Minibinder variants against a phage-related protein

Target, phage-related protein: MVEKFLYPCVITEDDGVFYVNFPDFEACFTDGDTLDEALYNAKEVLTAVLLDMAEHGEAFPKVGKPTPENGGMVVYVDVVKSYVLAKASNQSVKKTLTVPKWLNDMATEKGLNFSQLLQKAIREELQV

Starting binder: SEKEKALAQLLRLQAIIATIRISYAIQKISDAAEEGDEKYLEEVTKKEMKRLKKMFKQMEGLIERLLAQ

Predicted structure:
């Protein structure tokens, strides 16, 4: 059994667009041209927000039970927890490094990606 | 401060949402452009711009609500 985040969203229709809001979050919302598209986009945005919270070590919101006043539809959206937590632990970190000016200038003029070169060297050293 | 931290968090979340929604709008406009129907492209573009305006108005409202606390 896969453990999941499960949060309600409220879906309303206006002018042919399905608007989605997750009331347990300060700012988590999207929309779609069809209900199916809106729900797909809802999962995408919920995943992105949960990942961002995990990356910043922030507490996830308590799950609520919304009762919308104007006939909005309530749908629970799931996100696999292990995916979010694994992706968050693999988030890039910033490192401040010093390189000789002549080497930096040559590499910069060539448009080299310092981050990717460093990662390649580290992966090779670690044999991963 | 507590309010400054909450504002920073809100703006970070709004940047995530804006990036996703703008990319979505661009994709729909691009797909419409590939069909070669100028009137259809204009309709889709206007619809997507209206959606983005609503998103930014909602984001502005959330900021104002936070600052009023």

All structures and outcomes here are model predictions, and none comes from an experiment.

1. Binder mutations Q9N and K28H, both on helix 1, together score below the starting design, the initial parent. The shorter N9 loses the hydrogen bond and packing with target E58, while H28 trades salt bridges to target D33 and E37 for a hydrogen bond to E37. Either loss could be responsible.

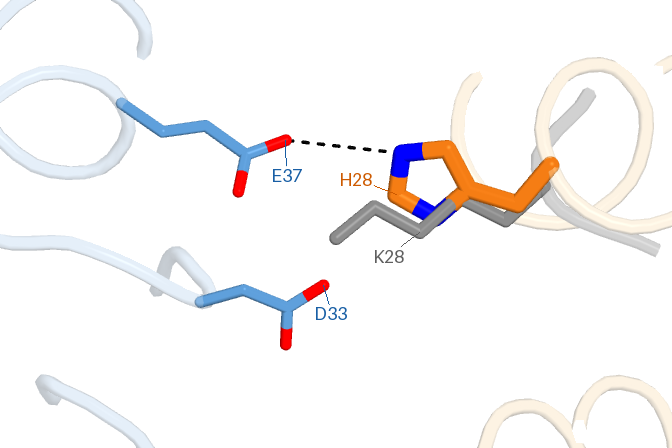
K28H beside target D33 and E37, with the old side chain gray, the new one orange and target residues blue. Each close-up shows one of several predicted models, with close polar atoms joined by dashes; the description keeps to bonds found in a majority of the models.

2. L10S, on helix 1, scores level with the parent. Leucine and serine both only graze target E26 and A27, suggesting that this side chain contributes little.

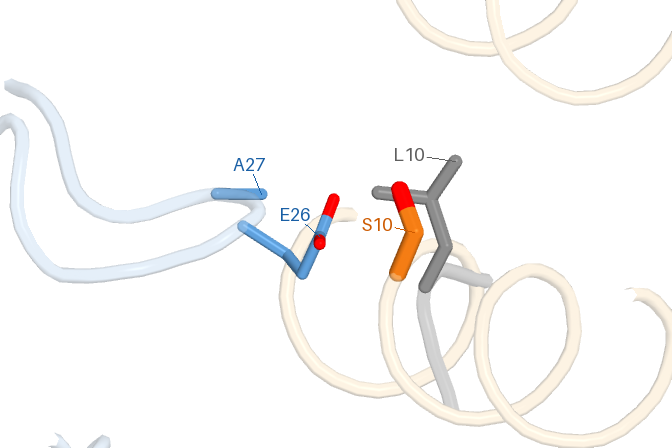
L10S with target E26 and A27.

3. With L10P, predicted affinity decreases. Proline packs against target E26, but binder Q9 loses its packing with target E58, and binder Y24 its hydrogen bond to target N41. Proline lacks a backbone NH and may distort the helix carrying both residues.

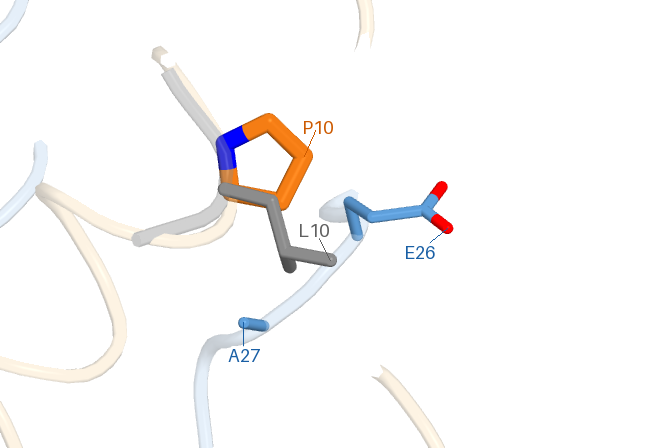
L10P with target E26 and A27.

4. L52I, on helix 2, comes out ahead in the prediction and becomes the parent. Neither side chain holds a consistent contact with the target, and binder R21 stops packing against target T30, so the contacts do not explain the gain.

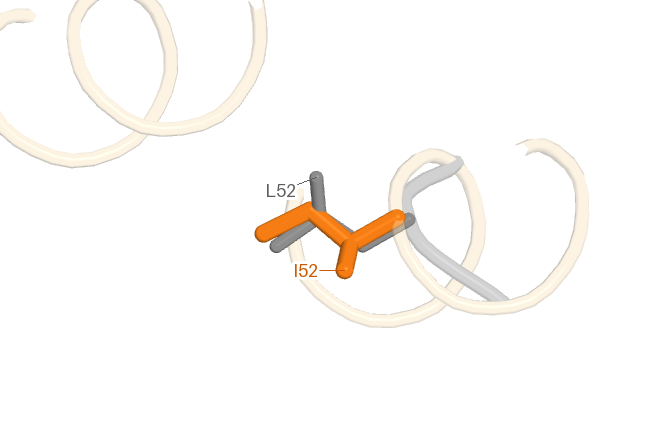
L52I, with no target residue near enough to draw.

5. I17T leaves predicted affinity about unchanged. Threonine, branched like isoleucine, keeps this helix 1 position against target F29 and V45 and adds a hydrogen bond to the target A27 backbone. Losses elsewhere, including the bond from binder Y24 to target N41, may offset that addition.

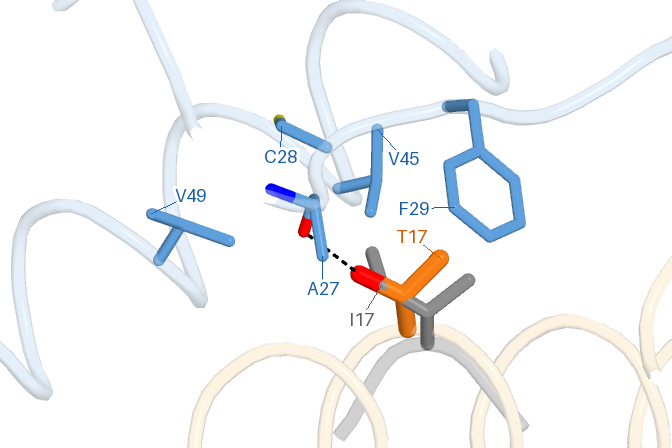
I17T among target A27, F29 and V45.

6. The design carrying S23G and R51Q is predicted to bind more tightly, and both mutations are kept. Binder position 23, on helix 1, has no lasting target contact either way. On helix 2, Q51 still packs against target V17 but exchanges salt bridges to target D31 and D33 for a hydrogen bond to target Y19, which binder K54 now bonds to as well. Engaging this strand residue may help, though neither mutation is tested alone.

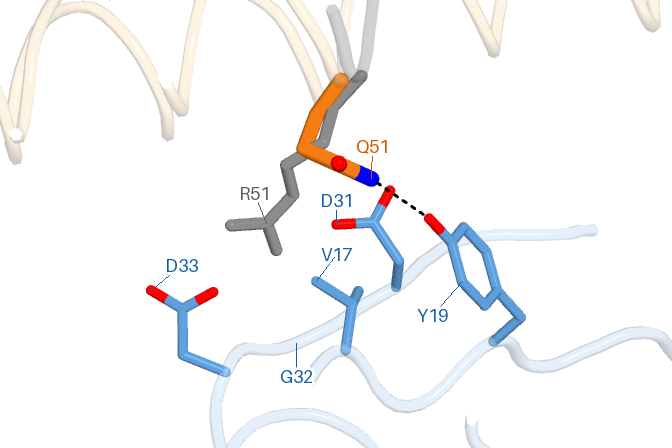
R51Q with target V17, Y19, D31 and D33.

7. M59F, on helix 2, scores about the same as the parent. Both side chains rest against target F29, so an aromatic ring appears to offer no advantage over flexible methionine.

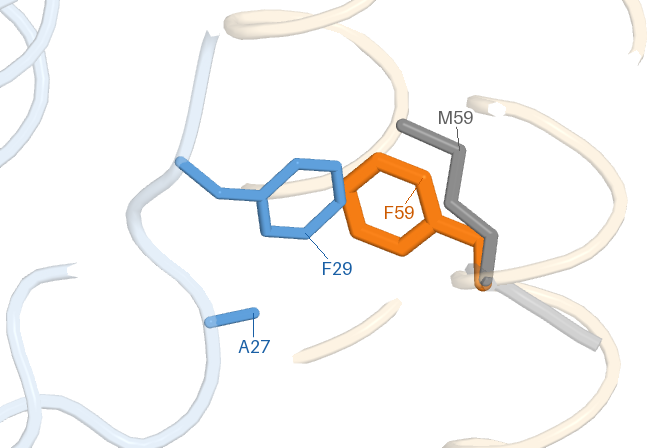
M59F with target A27 and F29.

8. R12Y is predicted to bind far more weakly. In the parent, this helix 1 arginine lies against target D52 and H56 and forms salt bridges with D52 and E58. The variant cannot be placed reliably, so its contacts are unknown, but removing a positive charge from this acidic patch is a plausible cause.

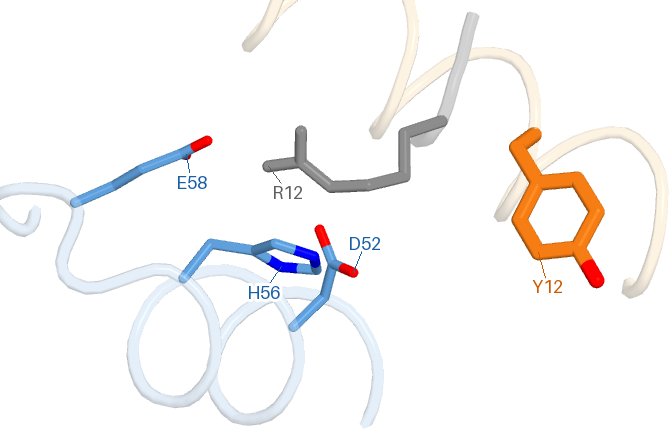
R12Y with target D52, H56 and E58.

9. Q9R scores far below the parent. Glutamine packs against target E58 and hydrogen-bonds to it. Arginine might seem a natural partner for glutamate, yet no dependable binding arrangement emerges. Its length, or repulsion from nearby binder R12, may interfere.

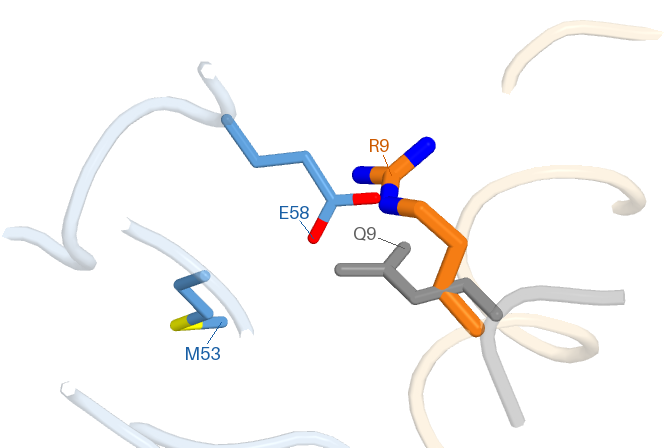
Q9R laid onto the earlier design's pose, with target M53 and E58.

10. L13R makes little difference to predicted affinity. Leucine on helix 1 packs against target V49; arginine keeps that contact, reaches target A27 and M53, and forms salt bridges with target D52 and E58. The cost of partly burying a charge may cancel the added interactions.

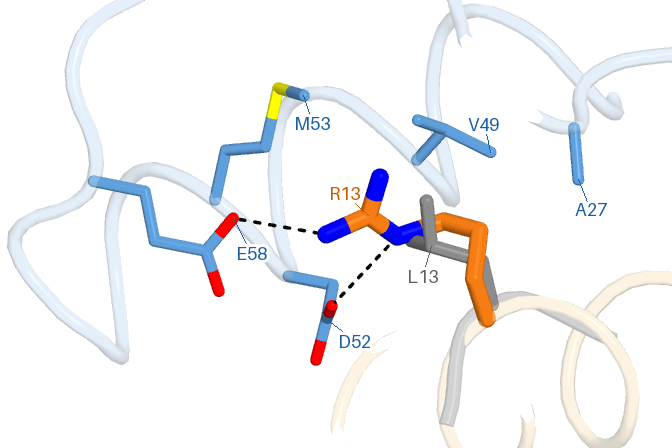
L13R among target A27, V49, D52, M53 and E58.

11. Y24Q ties roughly with the parent in the prediction. A hydrogen bond from helix 1 to target E37 gives way to bonds with target N41 and E44, suggesting that this polar helix face accepts different partners.

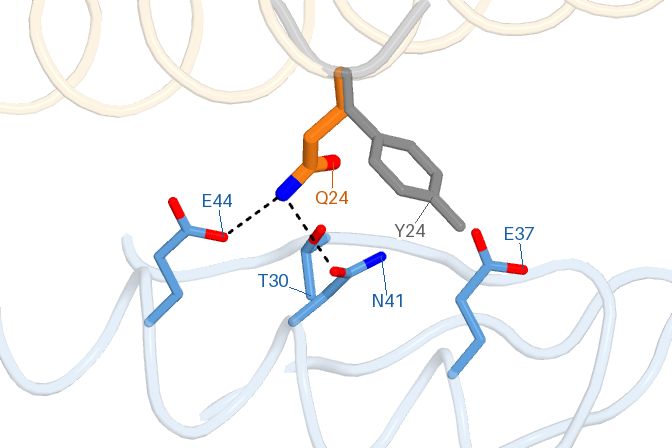
Y24Q with target E37, N41 and E44.

12. With Q14K and K54I together, predicted affinity decreases sharply. On helix 1, Q14 only brushes target A27, and K14 holds no stable contact. On helix 2, I54 gives up the salt bridge to target D14 and the hydrogen bond to target Y19. That polar loss looks the likelier cause, but the pair is not separated.

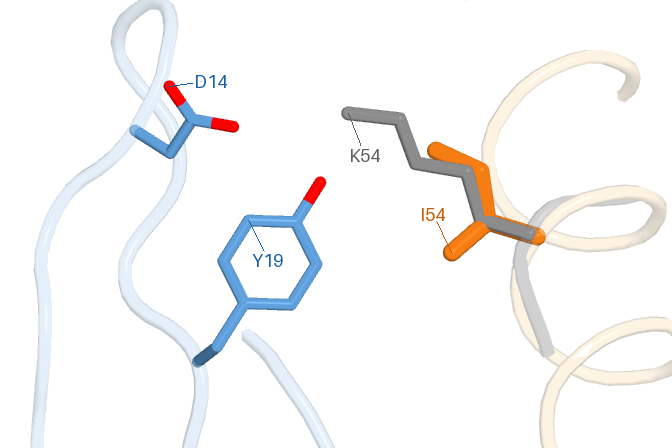
K54I with target D14 and Y19.

13. L13F with Q58Y comes out far behind in the prediction. In the parent, L13 meets target V49, and Q58 on helix 2 meets target F29. Two bulky rings might crowd the interface, but the variant's placement is too uncertain to show this, and neither can be blamed alone.

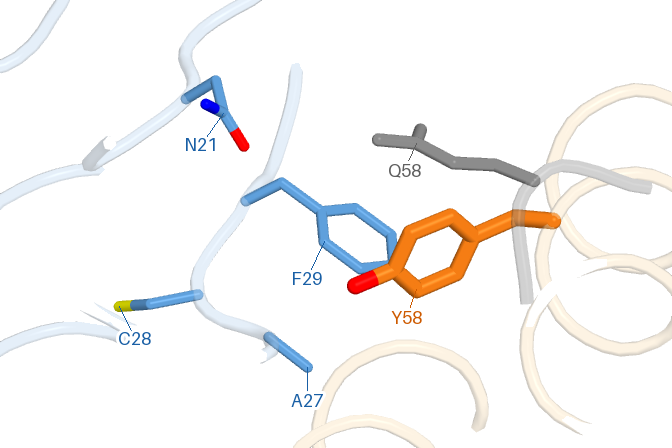
Q58Y laid onto the earlier design's pose, with target N21, A27, C28 and F29.

14. With L62Q, predicted affinity increases, and this design becomes the parent. Leucine, late in helix 2, only skims target E26, A27 and F29. Glutamine hydrogen-bonds to the E26 backbone and packs against A27, so its amide seems better suited to this loop. Binder Q58 also gains a bond to target N21, and binder M55 regains packing with target F29.

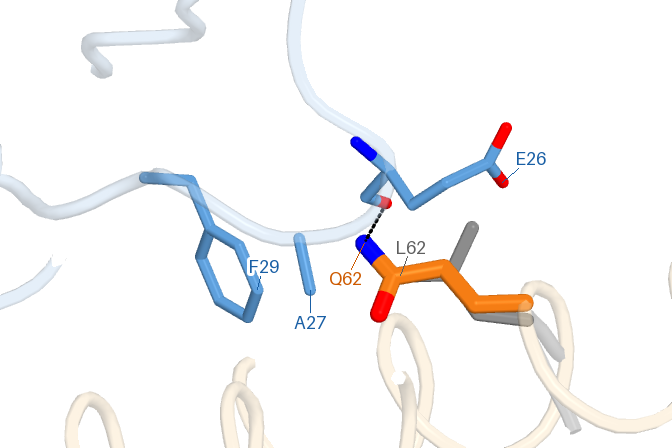
L62Q with target E26, A27 and F29.

15. R12T scores below the parent. Short, neutral threonine scarcely reaches target D52, losing the salt bridges to D52 and E58 and both the packing and the hydrogen bond with target H56. As with tyrosine, the result suggests that arginine's reach and charge matter here.

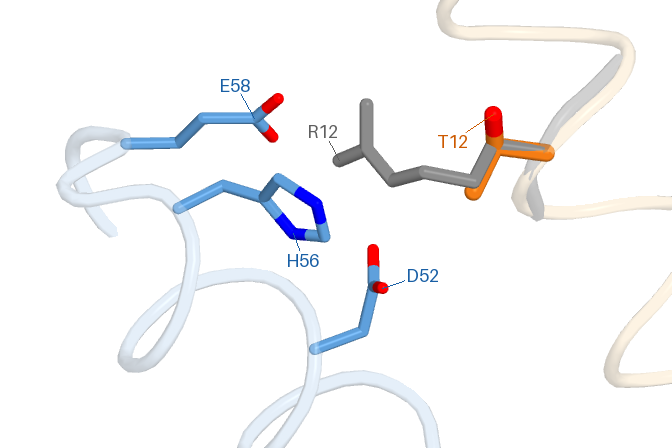
R12T with target D52, H56 and E58.

16. L13M and Y24H together score on a par with the parent. M13 packs against target A27 and V49, which leucine touches only lightly in this parent. H24 keeps the packing with target N41 and adds a hydrogen bond to target E44. The extra contacts bring no evident benefit.

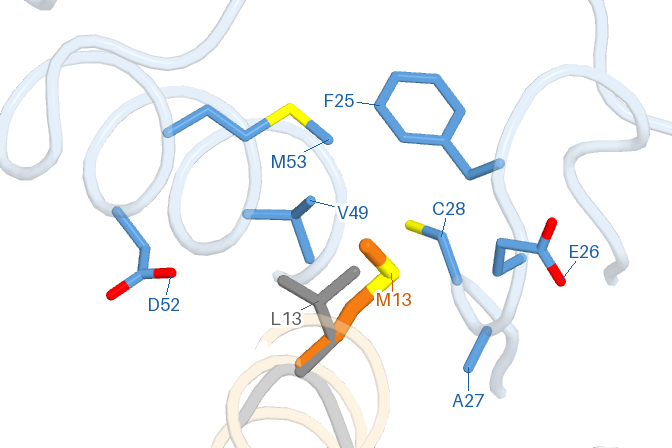
L13M among target A27, V49, D52 and M53.

17. I17V is predicted to bind about as tightly as the parent. The smaller valine loses target C28 but retains target F29 and V45. Threonine keeps those two as well, so a compact branched side chain seems sufficient.

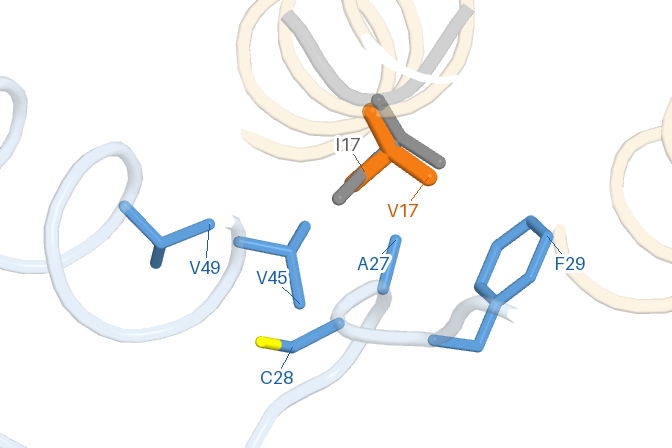
I17V with target C28, F29 and V45.

18. I16R, on helix 1, comes out behind in the prediction. Arginine preserves the packing with target D52, adds a salt bridge to it and reaches target A48, while binder Q58 loses its bond to target N21. The local contacts do not explain the drop, though competition with binder R12 for D52 is possible.

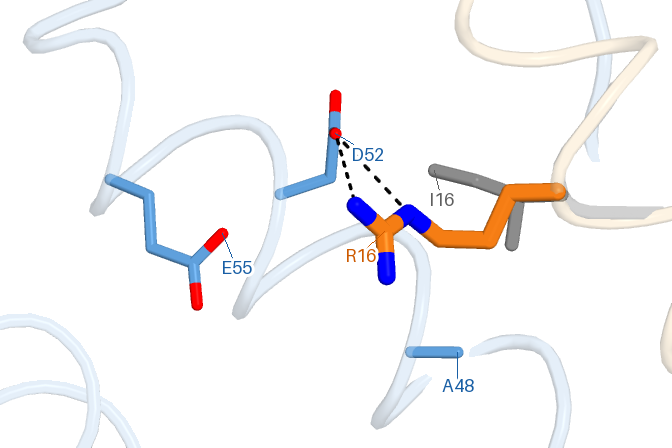
I16R with target A48, D52 and E55.

The best overall is design 14, which carries S23G, R51Q, L52I and L62Q. It scores far above the start, and its interface is predicted with confidence.

Final binder: SEKEKALAQLLRLQAIIATIRIGYAIQKISDAAEEGDEKYLEEVTKKEMKQIKKMFKQMEGQIERLLAQ

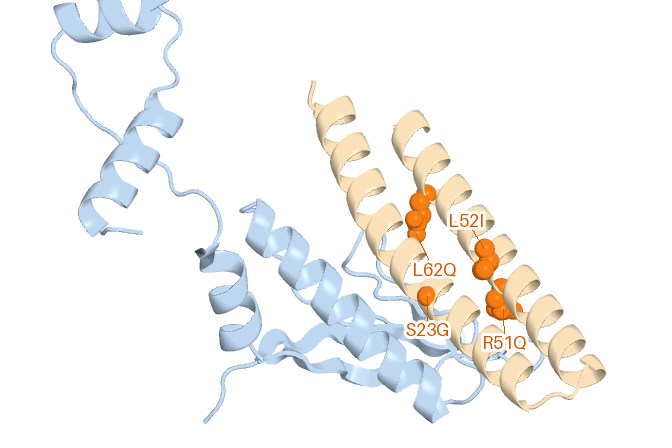
The final complex, with the target pale blue, the binder pale orange and side chains that differ from the start as orange spheres.

On binder helix 1, the predictions favor arginine at 12, facing target D52, H56 and E58, and glutamine at 9, bonded to target E58. They prefer isoleucine to arginine at 16 and accept isoleucine, valine or threonine at 17, against target F29 and V45. Binder positions 13 and 24 tolerate several side chains. Binder R21 and K28 supply salt bridges to target D31, D33 and E37, though neither is tested alone.

On helix 2, the predictions favor glutamine at 62 for the target loop backbone, and isoleucine at 52 for reasons the contacts leave open. Methionine or phenylalanine serves at 59, against target F29. Support for binder Q51 and K54 near target Y19, Q58 near target F29, and G23 on helix 1 comes only from paired mutations. The predictions disfavor proline at binder position 10, arginine at 9 or 16, a neutral replacement for R12, and aromatic rings at 13 and 58 together. Although the target surface is acidic, none of the designs that add an arginine improves predicted affinity.